The target is primosomal replication protein N, from Betaproteobacteria.

Target sequence: MSTNKVDLFATITAKEVLRYSPSGMPVLKFSVEHGSEQMEAKNQRRVMLNLDCVVLGDKAVELDQIEVGQTLSLCGFLMNKGVRSKWPVFNVQGFDKN

Starting nanobody, numbered sequentially along the chain: EVKLVESGGGLVQPGGSLRLSCAASGSDFGFIEDGWYRQTPGKQRDLVADIFFNDLIFYGDSVKGRFTISRDNTKNTVYLQMNSLKPEDTAVYYCYGFDFDLDAYWGQGTQVTVSS

Folding the sequences together gives this model.
Amino acid sequence: MSTNKVDLFATITAKEVLRYSPSGMPVLKFSVEHGSEQMEAKNQRRVMLNLDCVVLGDKAVELDQIEVGQTLSLCGFLMNKGVRSKWPVFNVQGFDKN
Amino acid sequence: EVKLVESGGGLVQPGGSLRLSCAASGSDFGFIEDGWYRQTPGKQRDLVADIFFNDLIFYGDSVKGRFTISRDNTKNTVYLQMNSLKPEDTAVYYCYGFDFDLDAYWGQGTQVTVSS
């Protein structure tokens, strides 16, 4: 069993319209940006990341009510974005407001 | 292009079992949701079972306890194990996949017939 768990403090930069899968599952796609300072090889570096996200179910409905520009603590996992894409998508399983 | 192919349908007596397979082919794809619908002529399609990338599973009320959906990510294949089959289960079974671009893909359908 391998681990794929990501915790990320990030700000919502864009949201798509809340949609529903063929089975009726709520699905929300959104984008976030993350900025932080990290230690690499004993040097402090500014890190900036823009990341595409998806959230399902009740959490999608909840997140749909959160405004663009809000900062959240996100948890979830990464996988490749859909058909023909090698870009990652962050599959958000939970979040908290700060 | 992602393509879904069902197999495993056929004729079976009441009380019997069948295992349907839905093999996905194509490059660099991933689904939020995989599932099965069935359709009897002249009726709307019924959701049979689905499975999400986070392993959440739902079944239609008429198949709970008798059908089991599963997924083998190494083979990009979704399975539907159908036990204790009844004549009411007779239908064309369609698999589907729903990707991260929110596009749905459907198989061609496989006939399941339950009769003595």
């Amino acid at each position: 069993m391998s681990t794929n768990k990501v915790d990320l403090f990030a700000t919502i930069t864009a949201k798509e319209v809340l949609r529903y899968s063929p089975s009726g599952m709520p699905v929300l796609k959104f984008s976030v940006e993350h900025g932080s300072e990290q230690m690499e090889a004993k040097n402090q570096r500014r890190v900036m990341l823009n990341l595409d996200c998806v959230v399902l179910g009740d959490k999608a409905v909840e997140l749909d009510q959160i405004e663009v520009g809000q900062t959240l603590s996100l948890c979830g996992f990464l996988m490749n974005k859909g058909v023909r894409s090698k870009w990652p998508v962050f599959n958000v399983q939970g979040f908290d407001k700060n | 292009e992602v393509k879904l192919v069902e197999s495993g349908g056929g004729l079976v007596q009441p009380g019997g079992s069948l295992r349907l397979s839905c093999a996905a082919s194509g490059s660099d794809f991933g689904f939020i949701e995989d599932g099965w619908y069935r359709q009897t002529p002249g009726k709307q399609r019924d959701l049979v079972a689905d499975i999400f990338f986070n392993d959440l599973i739902f079944y239609g009320d008429s198949v709970k306890g008798r059908f089991t959906i599963s997924r083998d990510n190494t083979k990009n294949t979704v399975y539907l194990q159908m036990n204790s089959l009844k004549p009411e289960d007779t239908a064309v079974y369609y698999c589907y996949g729903f990707d991260f671009d929110l596009d749905a893909y459907w198989g061609q359908g496989t006939q399941v017939t339950v009769s003595s």

All structures here are computer models, and every effect on binding is predicted by evaluating them rather than measured.

Step 1. What happens when the starting nanobody receives E33Q in CDR1 and D50L in CDR2?

Prediction: Binding is far weaker, so the starting design remains the parent. There, E33 hydrogen-bonds to the target's S21 and S23, and D50 also bonds to S23. Carboxylates are good partners for serine hydroxyls, and removing both may cost the binder an anchor. The variant cannot be placed reliably, so its contacts are unknown.

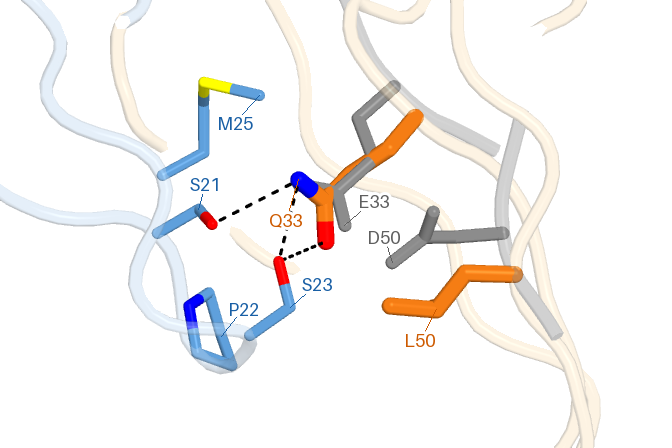
Binder swaps E33Q and D50L beside target S21, P22, S23 and M25, with old side chains in gray, new ones in orange and target residues in blue. Dashes in these pictures mark polar contacts in a single prediction; the text counts only contacts that most of the models share.

Step 2. How do D28E, F29R, F52R and Y105N together affect the complex?

Prediction: Binding is essentially unchanged, and the parent stays. The pose shifts, and binder positions 28 and 29 lose their contacts with target R84 and V83. R52 still lies against target M25, as the phenylalanine did, and adds hydrogen bonds to target S23. Position 105 has no lasting contact in either form. Gains and losses may cancel.

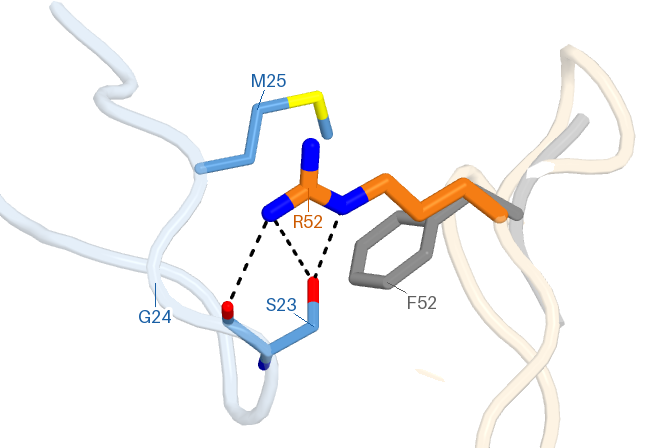
F52R near target S23, G24 and M25, with the old binder overlaid on the new pose.

Step 3. What follows from D101T and A104G, both in CDR3?

Prediction: The pair ranks lower and is dropped. The parent's D101 forms a salt bridge with target K29, which threonine cannot reproduce, while A104 only grazes target P22. Lost charge pairing or a floppier loop could be responsible, but the variant has no dependable pose to examine.

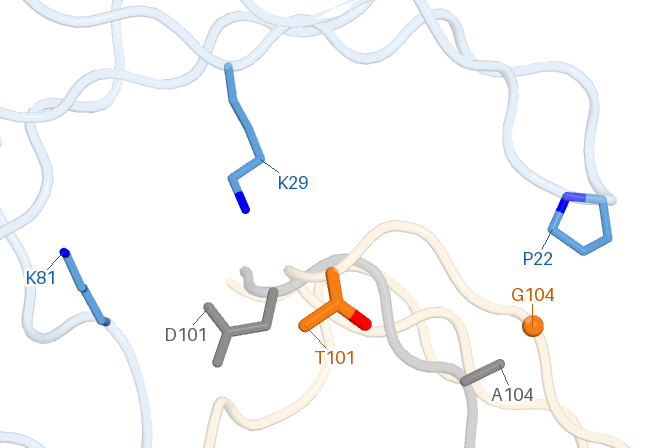
D101T and A104G with target P22, K29 and K81.

Step 4. How does the parent respond to S27A and E33T in CDR1?

Prediction: Binding is reduced, and neither swap is kept. The binder's S27 only brushes target V83, so suspicion falls on E33: threonine is uncharged and probably too short to bridge target S21 and S23. That remains an inference, since both swaps come together and the model finds no clear pose.

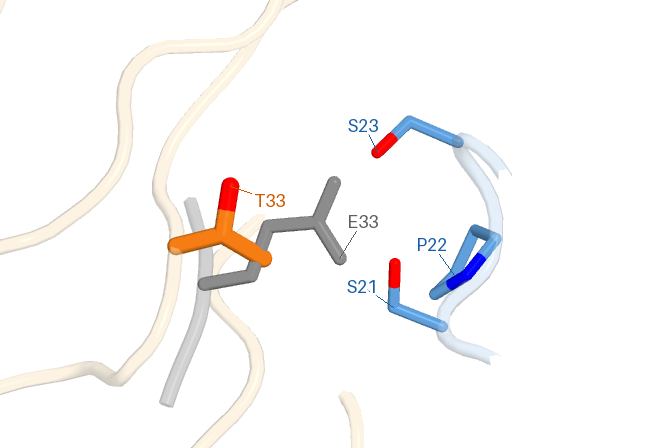
E33T beside target S21, P22 and S23.

Step 5. What is the effect of F29D in CDR1 with Y96L, F98W and F100W in CDR3?

Prediction: The combination strengthens binding and becomes the parent. Where F98 rested on target S21 and P22, the broader ring of W98 also covers R19, Y20 and V27. W100 keeps the backbone hydrogen bond to target K29 and the contact with V54, and exchanges M79 for K81 and V89. L96 sits on target P22, as the tyrosine did.

In CDR1, F29 lay against target V83, whereas D29 lies against K81, bonds backbone to backbone with G82 and hydrogen-bonds to S85. The framework adjusts too, with Y37 moving its hydrogen bond from the backbone of target P22 to that of S23. Wider coverage by the tryptophans is a plausible benefit, though no swap can be credited alone.

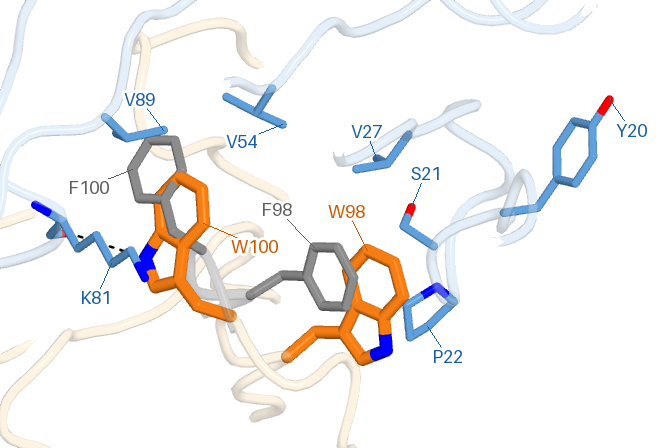
F98W and F100W among target Y20, S21, P22, V27, V54, K81 and V89.

Step 6. What does D28E in CDR1 do by itself?

Prediction: Binding stays about level, and the parent is retained. D28 only skims target G82, R84 and S85, and E28 makes no lasting contact. At this edge of the interface, lengthening the acid seems to matter little.

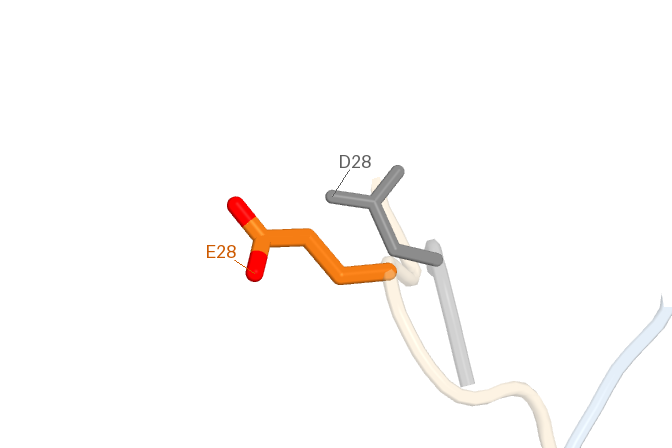
D28E, with no target residue near enough to be drawn.

Step 7. How does the design fare with L96T and D101N in CDR3?

Prediction: Binding is weaker, so both swaps are discarded. L96 rests on target P22, and the shorter, more polar T96 loses that contact. D101 by now only grazes target K29, and N101 has no steady partner. Uncovering the nonpolar proline ring is a likely cost, although the lost charge may contribute.

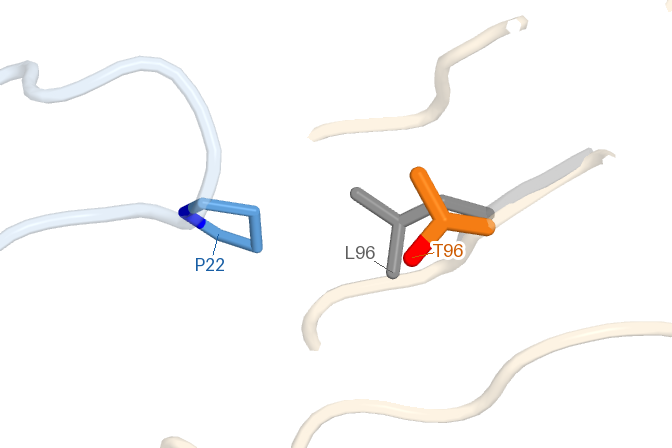
L96T beside target P22.

Step 8. What comes of N54G in CDR2 with W98F, W100F and L102H in CDR3?

Prediction: The variant ranks far lower and is set aside, with no reliable pose. Both tryptophans revert to smaller rings, which probably cover less of the target around S21, V27, V54 and V89. The binder also gives up L102, which lies on target R19, and N54, which lightly touches target L56, F77 and N91. The loss cannot be divided among the swaps.

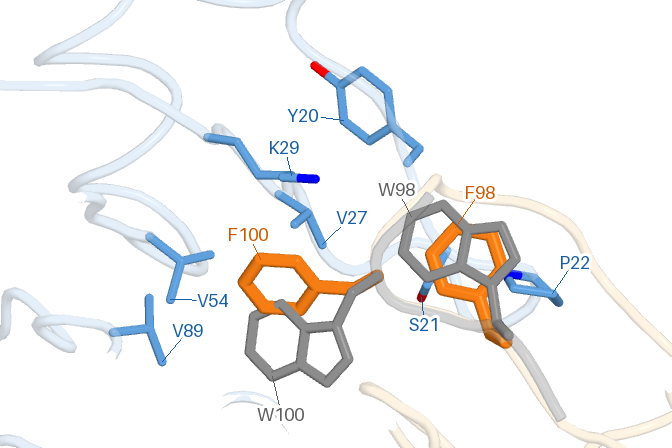
W98F and W100F among target Y20, S21, P22, V27, K29, V54 and V89.

Step 9. How do the CDR2 swaps F52L and F58H affect binding?

Prediction: They destabilize the complex severely, and the parent stands. Both phenylalanines press against target M25, and F52 also meets S21. Aromatic faces suit methionine's flexible, sulfur-containing chain, so a smaller leucine and a more polar histidine may enclose it less well. The variant's pose is too uncertain to confirm this.

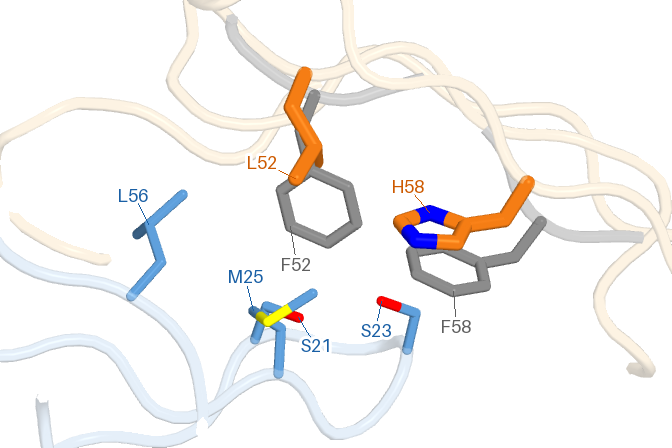
F52L and F58H around target S21, S23, M25 and L56.

Step 10. What happens with W100D alone in CDR3?

Prediction: Binding is greatly reduced, and W100 stays. The tryptophan lies against target V54, K81 and V89, while its backbone bonds to K29. Nearby lysines might seem to invite an acid, but aspartate cannot cover the valines and would be costly to bury against them. No trustworthy pose emerges, yet this single swap shows how much the prediction depends on position 100.

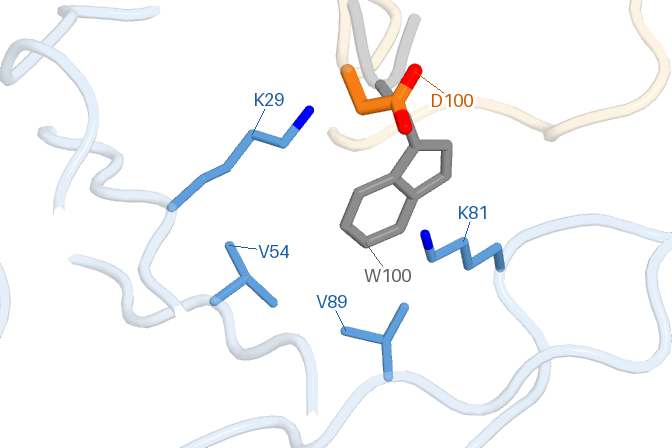
W100D among target K29, V54, K81 and V89.

Step 11. What is the result of I32V in CDR1 with L96Q in CDR3?

Prediction: The pair ranks much lower and is not carried forward. I32 touches target V27, which the shorter V32 no longer steadily reaches. Q96 still lies on target P22 but brings a polar amide to a nonpolar ring. Both changes plausibly erode hydrophobic packing, though such modest contact differences do not fully explain so large a drop.

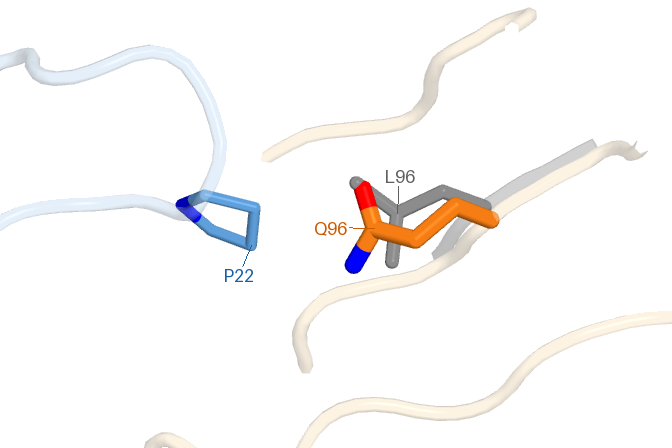
L96Q next to target P22.

Step 12. How does the single CDR3 swap L102Y change the complex?

Prediction: Binding is much stronger, and this variant becomes the parent. L102 lay on target R19 and made a backbone hydrogen bond to it. Y102 loses that bond but packs against both R19 and K29 and hydrogen-bonds to target E16. Tyrosine appears well matched here, offering a ring for the long basic side chains and a hydroxyl for the acid. Elsewhere, binder E33 gains a bond to the backbone of target S23.

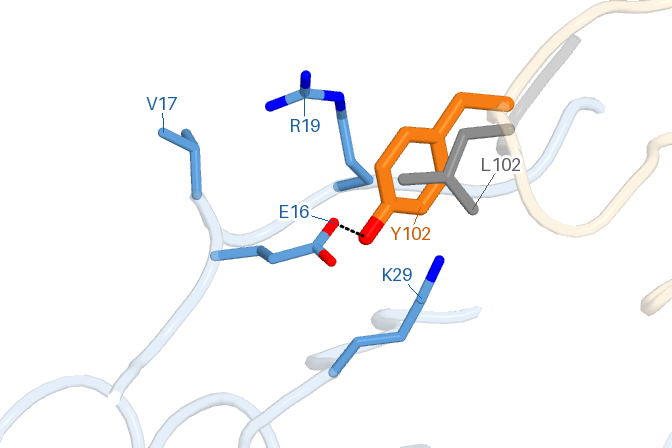
L102Y with target E16, V17, R19 and K29.

Step 13. What do I57K in CDR2 and D101E in CDR3 do together?

Prediction: There is no appreciable change in binding, so the parent remains. Neither position holds a steady contact with the target before or after, which fits the outcome. The starting design's salt bridge from D101 to target K29 is already absent in this parent.

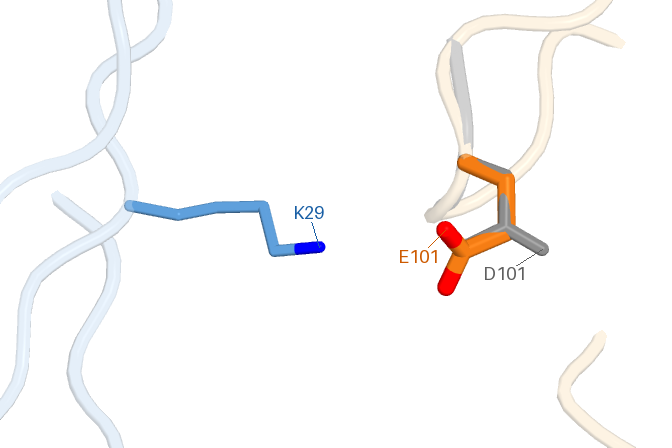
D101E near target K29.

Step 14. What is the effect of D29A in CDR1 with D50P in CDR2?

Prediction: The variant ranks about the same and is not adopted. A29 keeps the backbone bond to target G82 but loses the contacts of D29 with K81 and S85. P50 rests against target S23 in place of hydrogen-bonding to it. Neither aspartate side chain seems essential, which points tentatively to E33Q in step 1, although leucine at 50 may behave differently from proline.

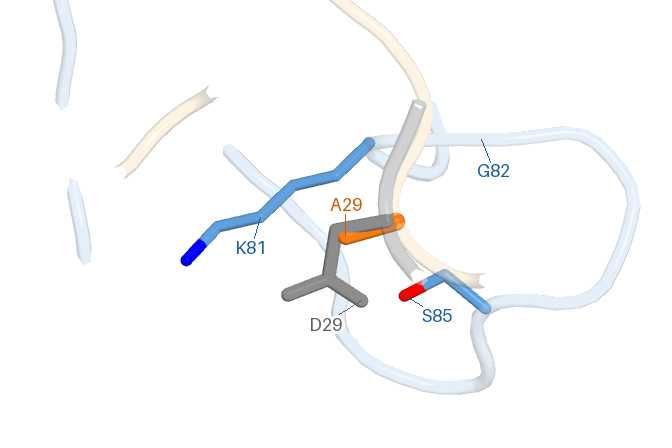
D29A beside target K81, G82 and S85.

Step 15. How does the parent fare with F53V in CDR2 and D101E in CDR3?

Prediction: Binding is improved, and both swaps enter the new parent. F53 touched target V54, L56, M79 and N91, whereas V53 meets only M79. The binder's F52 now reaches target L56, and E101 just grazes target K29. Since D101E was part of a neutral pair in step 13, F53V is the likelier contributor, though it is not isolated. The contacts give no clear reason for the gain, but a smaller side chain may let CDR2 settle more comfortably.

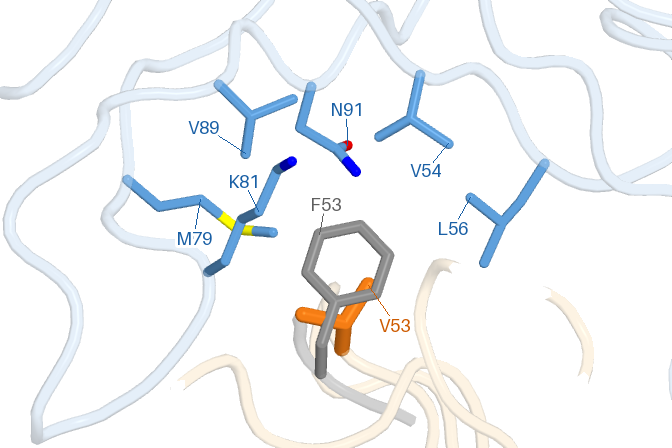
F53V among target V54, L56, M79, K81, V89 and N91.

Step 16. What does V53D do at that same CDR2 position?

Prediction: It weakens binding, so valine is kept. D53 touches target M79 just as V53 does, and binder N54 even regains a contact with target F77. The cost is probably chemical, since a carboxylate against methionine gives up water without receiving a good polar partner.

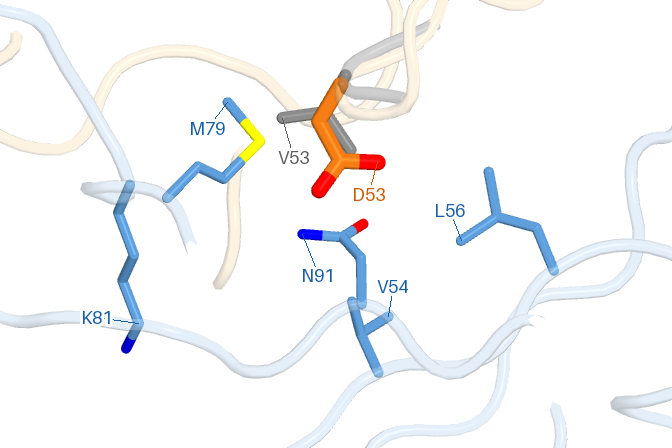
V53D near target V54, L56, M79, K81 and N91.

Step 17. What follows from E33L in CDR1 with W100D in CDR3?

Prediction: The variant ranks far below the parent and is dropped, again without a settled pose. Leucine cannot make the hydrogen bonds of E33 to target S21 and S23, and aspartate cannot replace the ring of W100 against target K29, V54, K81 and V89. W100D alone causes a large drop in step 10, so this says little about E33L itself.

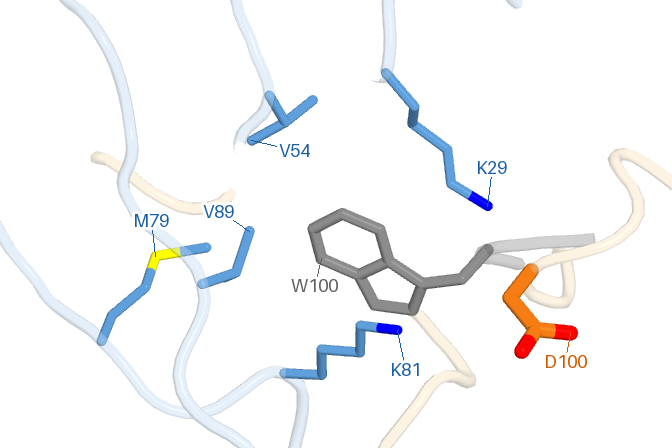
W100D with target K29, V54, M79, K81 and V89, the variant overlaid on the earlier design's pose.

Step 18. How does G30S in CDR1 combine with D50T, F52I and F58M in CDR2?

Prediction: Binding is weaker, and the parent is retained. I52 keeps the phenylalanine's contact with target M25 but loses L56, while M58 only brushes M25. T50 gives up the hydrogen bond to target S23. S30 bonds to the backbone of target K81, which glycine merely grazed, but binder D29 loses its bond to G82. As in step 9, looser packing around M25 is a plausible cause.

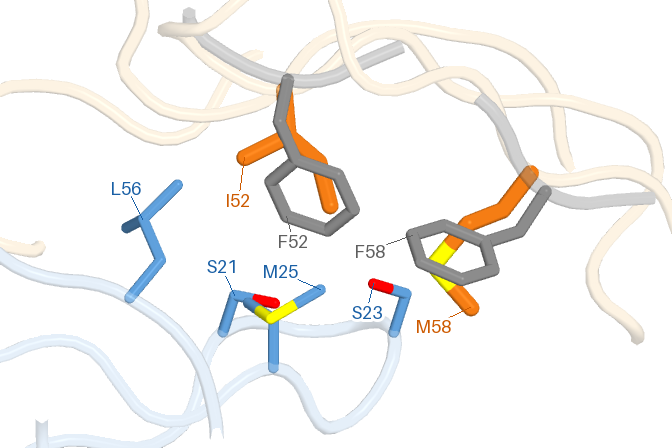
F52I and F58M around target S21, S23, M25 and L56.

The best design overall comes from step 15 and carries F29D, F53V, Y96L, F98W, F100W, D101E and L102Y. Its interface is modelled with confidence, and its predicted binding is far stronger than that of the start.

Final sequence: EVKLVESGGGLVQPGGSLRLSCAASGSDDGFIEDGWYRQTPGKQRDLVADIFVNDLIFYGDSVKGRFTISRDNTKNTVYLQMNSLKPEDTAVYYCLGWDWEYDAYWGQGTQVTVSS

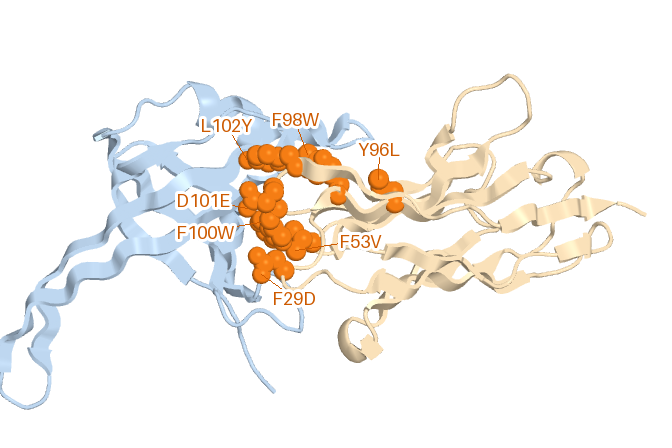
The final complex, with the target in pale blue, the binder in pale orange and side chains that differ from the start as orange spheres.

Against this target, the predictions favor large aromatics in CDR3. The firmest evidence supports W100, over target V54 and V89, and Y102, which lies on target R19 and K29 and bonds to E16. W98 spans target R19 to P22 and V27, though it is never changed alone.

Around these, the predictions favor nonpolar packing: L96 on target P22, I32 on V27, a compact V53 on M79, and F52 and F58 around M25, although R52 appears tolerable in a shifted pose. The main polar anchor seems to be E33, bonded to target S21 and S23, since every variant lacking it ranks lower, albeit with other swaps present. Binder positions 28, 29, 50 and 57 look more forgiving, and either acid serves at 101.

The clearest thing to avoid is aspartate at binder position 100 or 53, where it faces nonpolar target side chains. Polar residues at 96, a shorter side chain at 32, and replacing both phenylalanines at 52 and 58 also accompany weaker predicted binding.